Designing a minibinder for a Mucilaginibacter receiver domain

The starting design is a 69-residue helical minibinder that lays its first two helices against a response regulator receiver domain-containing protein from Mucilaginibacter.

Target: MHETIVIQETDADVMRALTVALELENFIICPIENCKSDYIDLIDQARPHLVMLDYRLSGDNCIDMCRAIKSRFPYLPVIAMSCNSNIHEHFDKAGFDAYIRKPFDLDLLYLIVHKYINKSEKE

Starting binder: MKKEEEKKILKEIRKIKKILIEFLREIYKEIKEGLFNDKEAKKEVKEGLRFVFDLQYFIDFPRDLEEIE

This is the structural model for those sequences.
């Protein structure tokens, strides 16, 4: 059985690289593309074990998405991906369970992803 | 060498990044199809991905420290 990760990433090249990186670890990747679609329905159908959201400069859209996901799926881990040096100060109040800084350190990426997917196993 | 020349170099780095990503995706597809030794090929793809992320770092944070977030 392979855990499913829903990912929203605005840079298509980064998304492709991230997909390869995580699929090498036997995860199933479900992208949020064309972000006008109803991502709540996508998550409800995909039943993912982890959601990763691209935290852009303003962060407004990402925070709204995180809050909506947590309202509907309160036990689903949601991780922020950000190049913002202040992310460690903001992720918690926005509702994210953790963060991963860009540029990605592949070993750290794997460590954090496996850590939070294992936490979701209890549910 | 100044900002204009660095921008030209960064543009070339973006092209290299894109080519490398597509190459690694093709190797990954062949791993999934069983055409390569699974363990060794996975190791090489991961090394390539580390290089892709290093290239992305230079794009996002050029040496002159222009940009954060």
């Amino acid at each position: 059985m392979h855990e499913t990760i829903v990912i929203q990433e605005t840079d298509a090249d980064v998304m492709r690289a991230l997909t390869v990186a995580l699929e090498l670890e036997n995860f199933i990747i479900c992208p949020i593309e064309n972000c006008k679609s109803d991502y709540i329905d996508l998550i409800d159908q995909a039943r993912p074990h982890l959601v990763m959201l691209d935290y852009r400069l303003s962060g407004d859209n990402c925070i709204d998405m995180c809050r909506a996901i947590k309202s509907r799926f309160p036990y689903l881990p949601v991780i922020a991906m950000s190049c913002n040096s202040n992310i460690h100060e903001h992720f918690d109040k926005a509702g994210f369970d953790a963060y991963i800084r860009k540029p990605f350190d592949l070993d750290l990426l794997y460590l954090i992803v496996h850590k939070y997917i294992n936490k979701s196993e209890k549910e | 060498m100044k900002k204009e020349e660095e921008k030209k170099i960064l543009k070339e780095i973006r092209k290299i990044k894109k080519i490398l990503i597509e190459f690694l995706r093709e190797i990954y597809k062949e791993i999934k199809e069983g055409l390569f030794n699974d363990k060794e090929a996975k190791k090489e793809v991961k090394e390539g991905l580390r290089f892709v992320f290093d290239l992305q770092y230079f794009i996002d944070f050029p040496r002159d420290l222009e940009e954060i977030e």

The binder's first helix follows the target from D13 through R16 and V20 to E23. Its second helix covers the target's A17, A21 and L24 and reaches a neighboring patch running from P103 to Y110. All structures and binding changes here are computed predictions, not measurements.

Q: The binder's E22 only grazes the target's R16, while its R50 rests on the target's L106 and forms a salt bridge with D107. Is binding predicted to improve with E22D and R50F together?

A: No, it is predicted to worsen. D22 has no lasting contact, and F50 lies against the target's D105 and L106. Losing the salt bridge is a plausible cost, though the swaps cannot be separated. The starting design stays.

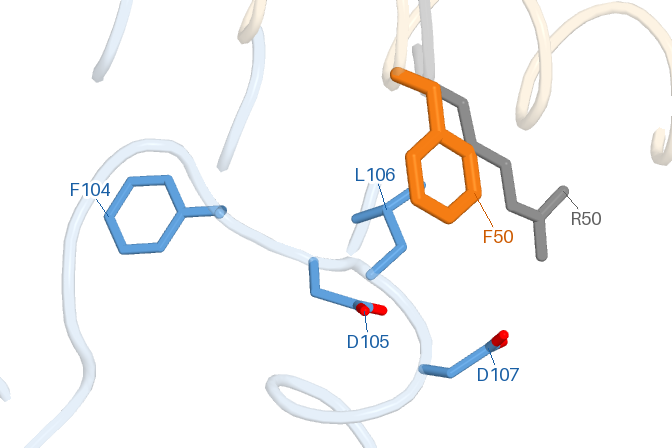
R50F beside the target's F104, D105, L106 and D107, with the old side chain gray, the new one orange and target residues blue. The close-ups each come from a single predicted structure, whose polar contacts are dashed; the description keeps to bonds found in a majority of the models.

Q: The binder's K18 forms a salt bridge with the target's D13. Does K18R raise predicted binding?

A: It doesn't; predicted binding is about flat. Arginine makes the same bridge, so either positive side chain seems to serve. K18 remains.

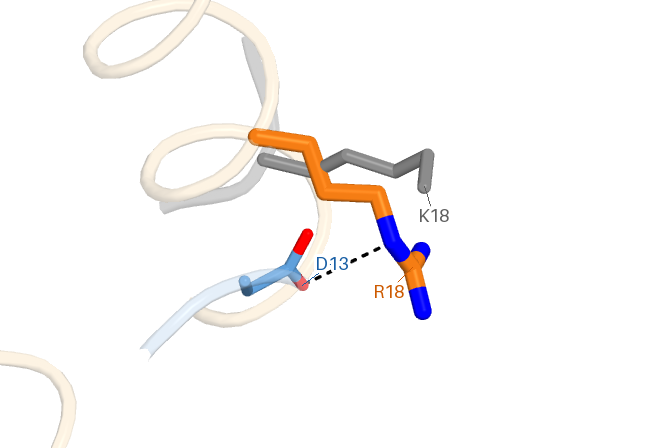
K18R with the target's D13.

Q: The binder's L49 sits against the target's A17, V20 and A21. Would L49F be a gain or a loss?

A: A large predicted loss, so L49 stays. The variant has no reliable modelled placement on the target. Small alanines let a neighboring helix come close, and a rigid aromatic ring may not fit the space that leucine fills.

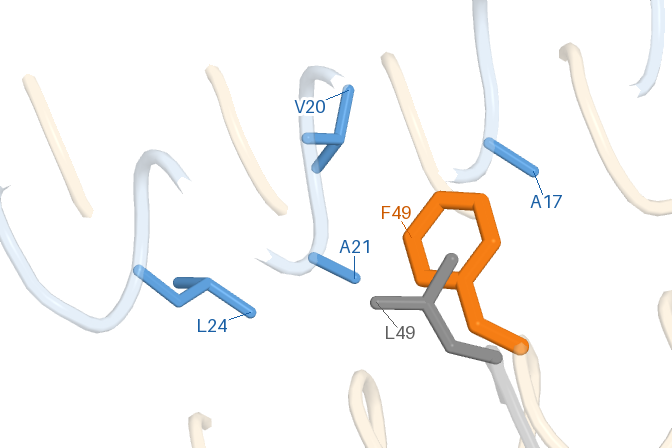
L49F with the target's A17, V20, A21 and L24.

Q: The binder's I68, in its third helix, has no lasting contact with the target. Would passing over I68A mean missing a better binder?

A: No, it is predicted to bind about the same, and it is not kept. A68 also stays off the target. Elsewhere, the binder's F53 meets the target's L18 and its Q56 hydrogen-bonds to the target's D11, without evident benefit.

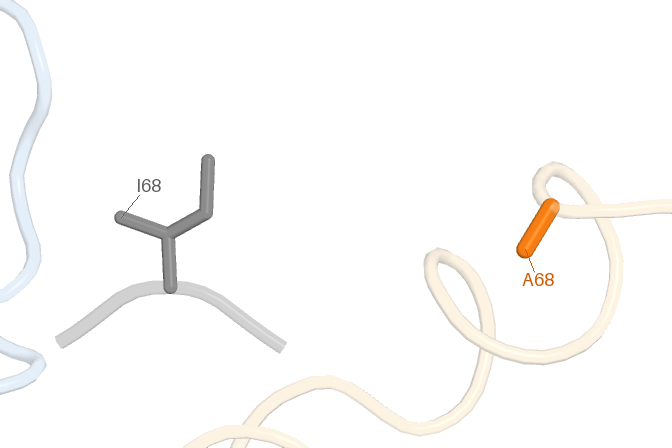
I68A, with the old binder laid onto the new pose and no target residue close enough to draw.

Q: The binder's K46 lies along the target's L24, L106 and Y110 and forms a salt bridge with the target's E25. The binder's F53 touches the target's A17 and F104. Does the binder do better with K46Q and F53M?

A: No, predicted binding is far worse, with no trustworthy pose to inspect. Glutamine gives up lysine's charge, and methionine gives up a broad, flat ring. Either could matter, and neither is kept.

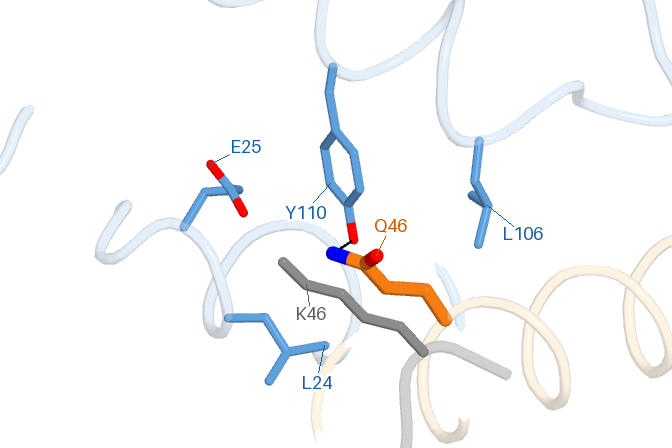
K46Q with the target's L24, E25, L106 and Y110.

Q: Take again the binder's E22, at the fringe of the target's R16, and its F53, against the target's A17 and F104. Does pairing E22D with F53S raise binding?

A: It doesn't; it lowers predicted binding sharply and leaves the pose uncertain. Tiny, polar serine probably leaves a greasy patch uncovered, although E22D may contribute. The starting design stands.

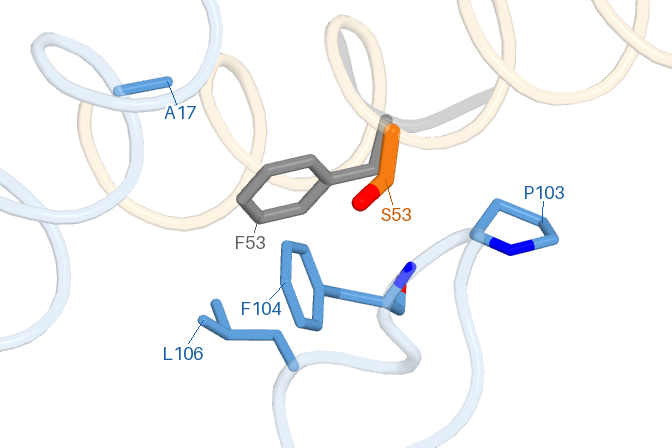
F53S with the target's A17, P103, F104 and L106, the variant laid onto the earlier design's pose.

Q: Back at the binder's I68, which sits clear of the target, would I68R be a gain or a loss?

A: Neither one, by prediction, and I68 stays. Arginine finds no steady partner either. With a small and a long charged replacement both neutral, this position seems to have little say in binding.

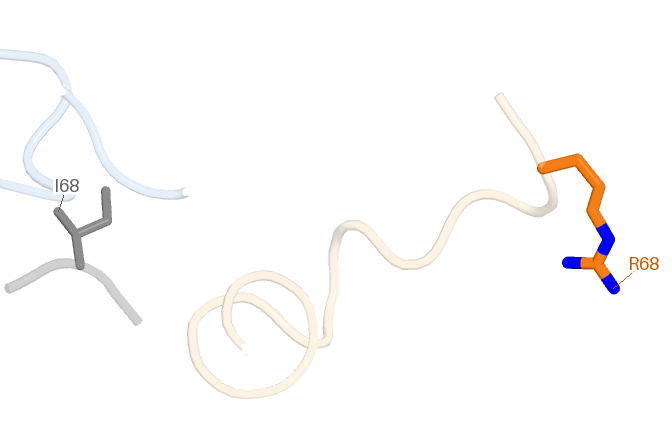
I68R, with the old binder laid onto the new pose and no target residue near enough to show.

Q: The binder's Y28 covers the target's V20, E23 and L24 and hydrogen-bonds to E23. Would skipping Y28L mean missing a better binder?

A: Yes, it is predicted to bind far better, and it becomes the best design so far. L28 touches the same residues without the hydrogen bond. The binder's K32 now forms a salt bridge with the target's E23, its I21 reaches the target's R16, and its L49 reaches the target's L106, while F53 slips off the target's A17.

Compact leucine probably lets the helices settle more snugly, with lysine taking over as the partner for E23. A hydrogen bond can be worth giving up for a better fit.

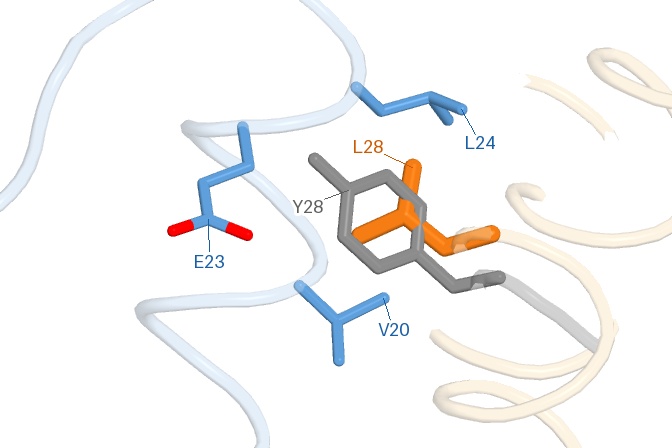
Y28L with the target's V20, E23 and L24.

Q: In this design, the binder's I21 touches the target's D13, R16 and A17, and its R50 still meets the target's L106 and D107. Does binding improve with I21V and R50K?

A: No, it is predicted to be far worse, and both are discarded. Shorter V21 loses the target's A17. K50 keeps L106 but, despite its charge, no longer bridges to D107. The binder's K18 and K46 also lose their salt bridges, while its K17 gains one with the target's D11. Even conservative swaps can apparently shift the whole interface, though the blame here cannot be divided.

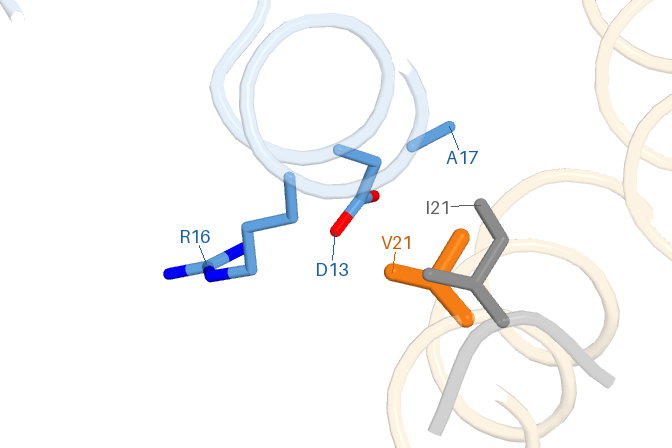
I21V with the target's D13, R16 and A17.

Q: With the binder's I21 against the target's D13, R16 and A17, and its F53 now against the target's F104 and L106, does combining I21W and F53M raise binding?

A: It doesn't; predicted binding drops steeply, and no dependable pose emerges. Tryptophan may crowd the space between helices, and methionine may cover the target less well than a ring. Neither is tested alone, and neither is kept.

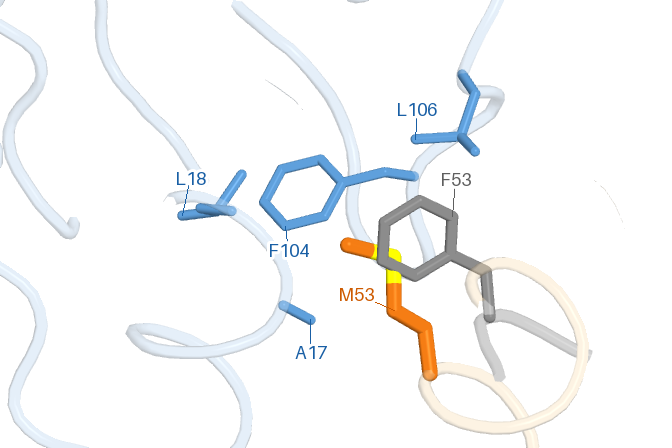
F53M with the target's A17, L18, F104 and L106.

Q: The binder's E22 now has no steady contact, and its R25 lies against the target's R16 and V20. Would E22T with R25E be a gain or a loss?

A: A predicted gain, and both join L28 in the best design so far. T22 hydrogen-bonds to the target's R16. The binder's new E25 keeps the contacts with R16 and V20 and adds a salt bridge to R16. Replacing a like charge with an opposite one is an appealing explanation, but threonine may share the credit.

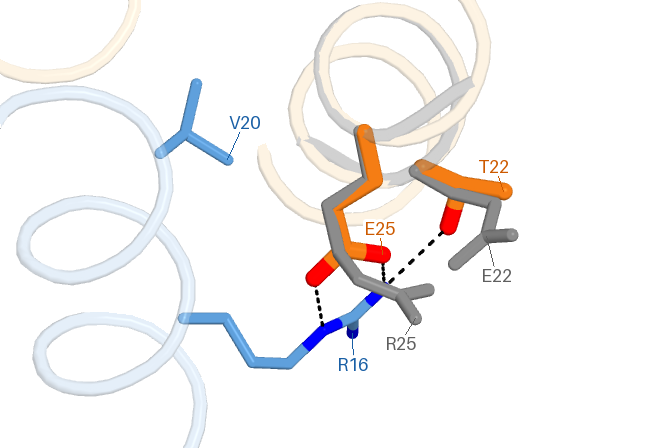
R25E and E22T with the target's R16 and V20.

Q: The binder's L49 now touches the target's L106 as well as A17, V20 and A21. Would leaving out L49F in this setting mean missing a better binder?

A: No, predicted binding falls a long way, so leucine stays. F49 still meets the target's A17, V20 and A21, but both it and the binder's R50 lose touch with L106. The ring may prop the second helix away, which would also fit the earlier result for this swap.

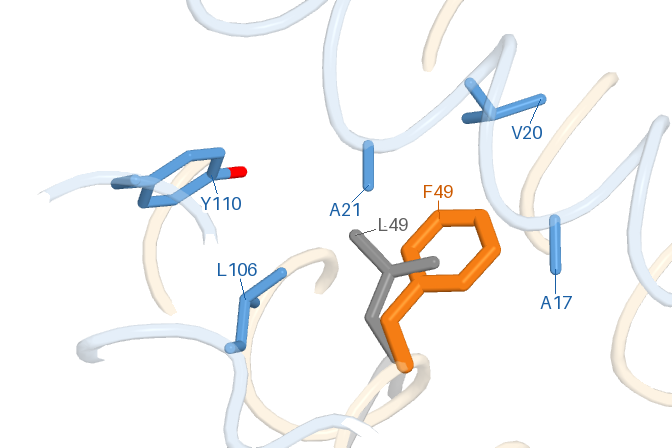
L49F with the target's A17, V20, A21, L106 and Y110.

Q: In the best design so far, the binder's F53 contacts the target's A17, F104 and L106. Does the binder do better with F53W?

A: No, about the same in prediction, so F53 remains. Tryptophan keeps those contacts and extends to the target's L109. This site appears to have room for a larger ring, but the extra contact brings no clear reward.

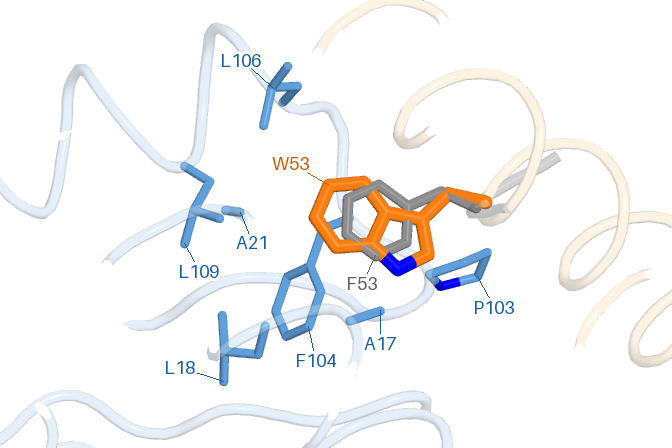
F53W with the target's A17, L18, A21, P103, F104, L106 and L109.

Q: The binder's E25 rests against the target's R16 and V20, with a salt bridge to R16. Does E25W raise binding?

A: It doesn't; it lowers predicted binding, and glutamate stays. W25 touches the target's R16, T19 and V20 but cannot form the bridge. Since this swap comes alone, it is better evidence that negative charge here is worth more than added bulk.

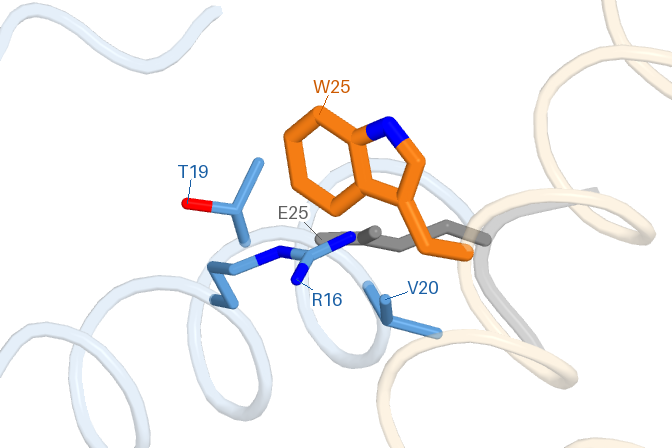
E25W with the target's R16, T19 and V20.

Q: The binder's K42 lies against the target's L24 and hydrogen-bonds to its backbone, while the binder's R50 engages the target's L106 and D107. Would K42W with R50N be a gain or a loss?

A: A large predicted loss, and neither is kept. W42 touches L24 without the hydrogen bond. N50 hydrogen-bonds to the backbone of L106 but has no bridge to D107. The binder's V45 loses the target's L24, and its K46 loses the bridge to the target's E25. New contacts from the binder's F53 and F61 to the target's L18 and C83, respectively, evidently do not compensate. Every replacement of R50 has lost the D107 bridge and fared worse, though always alongside another swap.

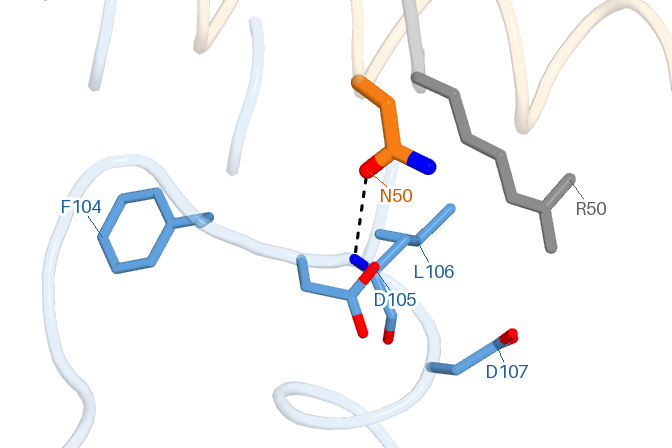
R50N with the target's F104, D105, L106 and D107.

Q: The binder's Y57 leans on the target's P103. Would setting aside Y57Q mean missing a better binder?

A: No, it is predicted to bind about the same, and Y57 stays. Glutamine also touches P103, suggesting that this edge contact does not need a ring.

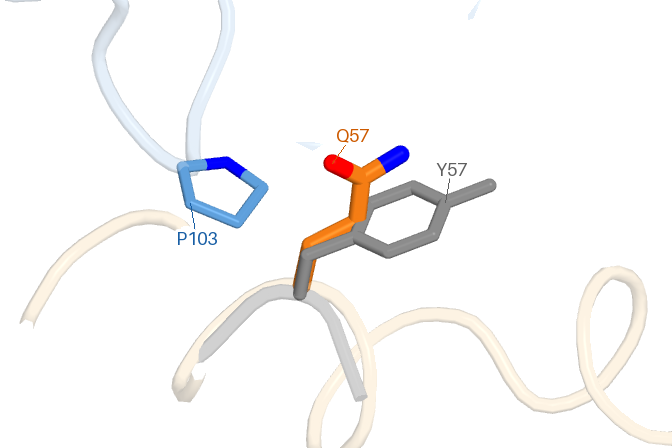
Y57Q with the target's P103.

The best design overall carries E22T, R25E and Y28L. It is predicted to bind far better than the start, with a confidently modelled interface.

Final binder: MKKEEEKKILKEIRKIKKILITFLEEILKEIKEGLFNDKEAKKEVKEGLRFVFDLQYFIDFPRDLEEIE

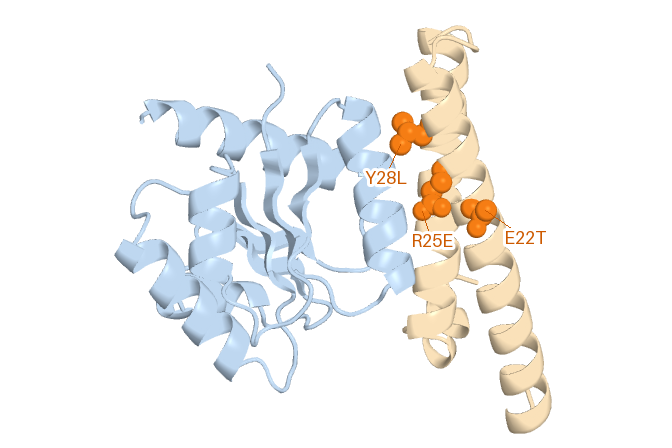
The final complex, with the target pale blue, the binder pale orange and the side chains that differ from the start as orange spheres.

So what does this target want? The predictions favor closely fitted hydrophobic side chains over its A17, V20, A21, L24, F104 and L106. On the binder, that means leucine at 28 and 49 and, less certainly, isoleucine at 21 and an aromatic ring at 53.

Around that core, they favor complementary polar partners. The binder's K17 and K18 meet the target's D13, its T22 and E25 meet R16, its K32 meets E23, its K42 meets the backbone of L24, its K46 meets the target's E25, and its R50 meets D107. Among these, only positions 18 and 25 are tested singly, with 18 accepting arginine and 25 preferring glutamate to tryptophan.

Binder positions 57 and 68 look tolerant. The predictions argue against tyrosine at 28 and phenylalanine at 49 and, more tentatively, against a positive charge facing the target's R16 or swaps that give up the salt bridges at binder positions 46 and 50.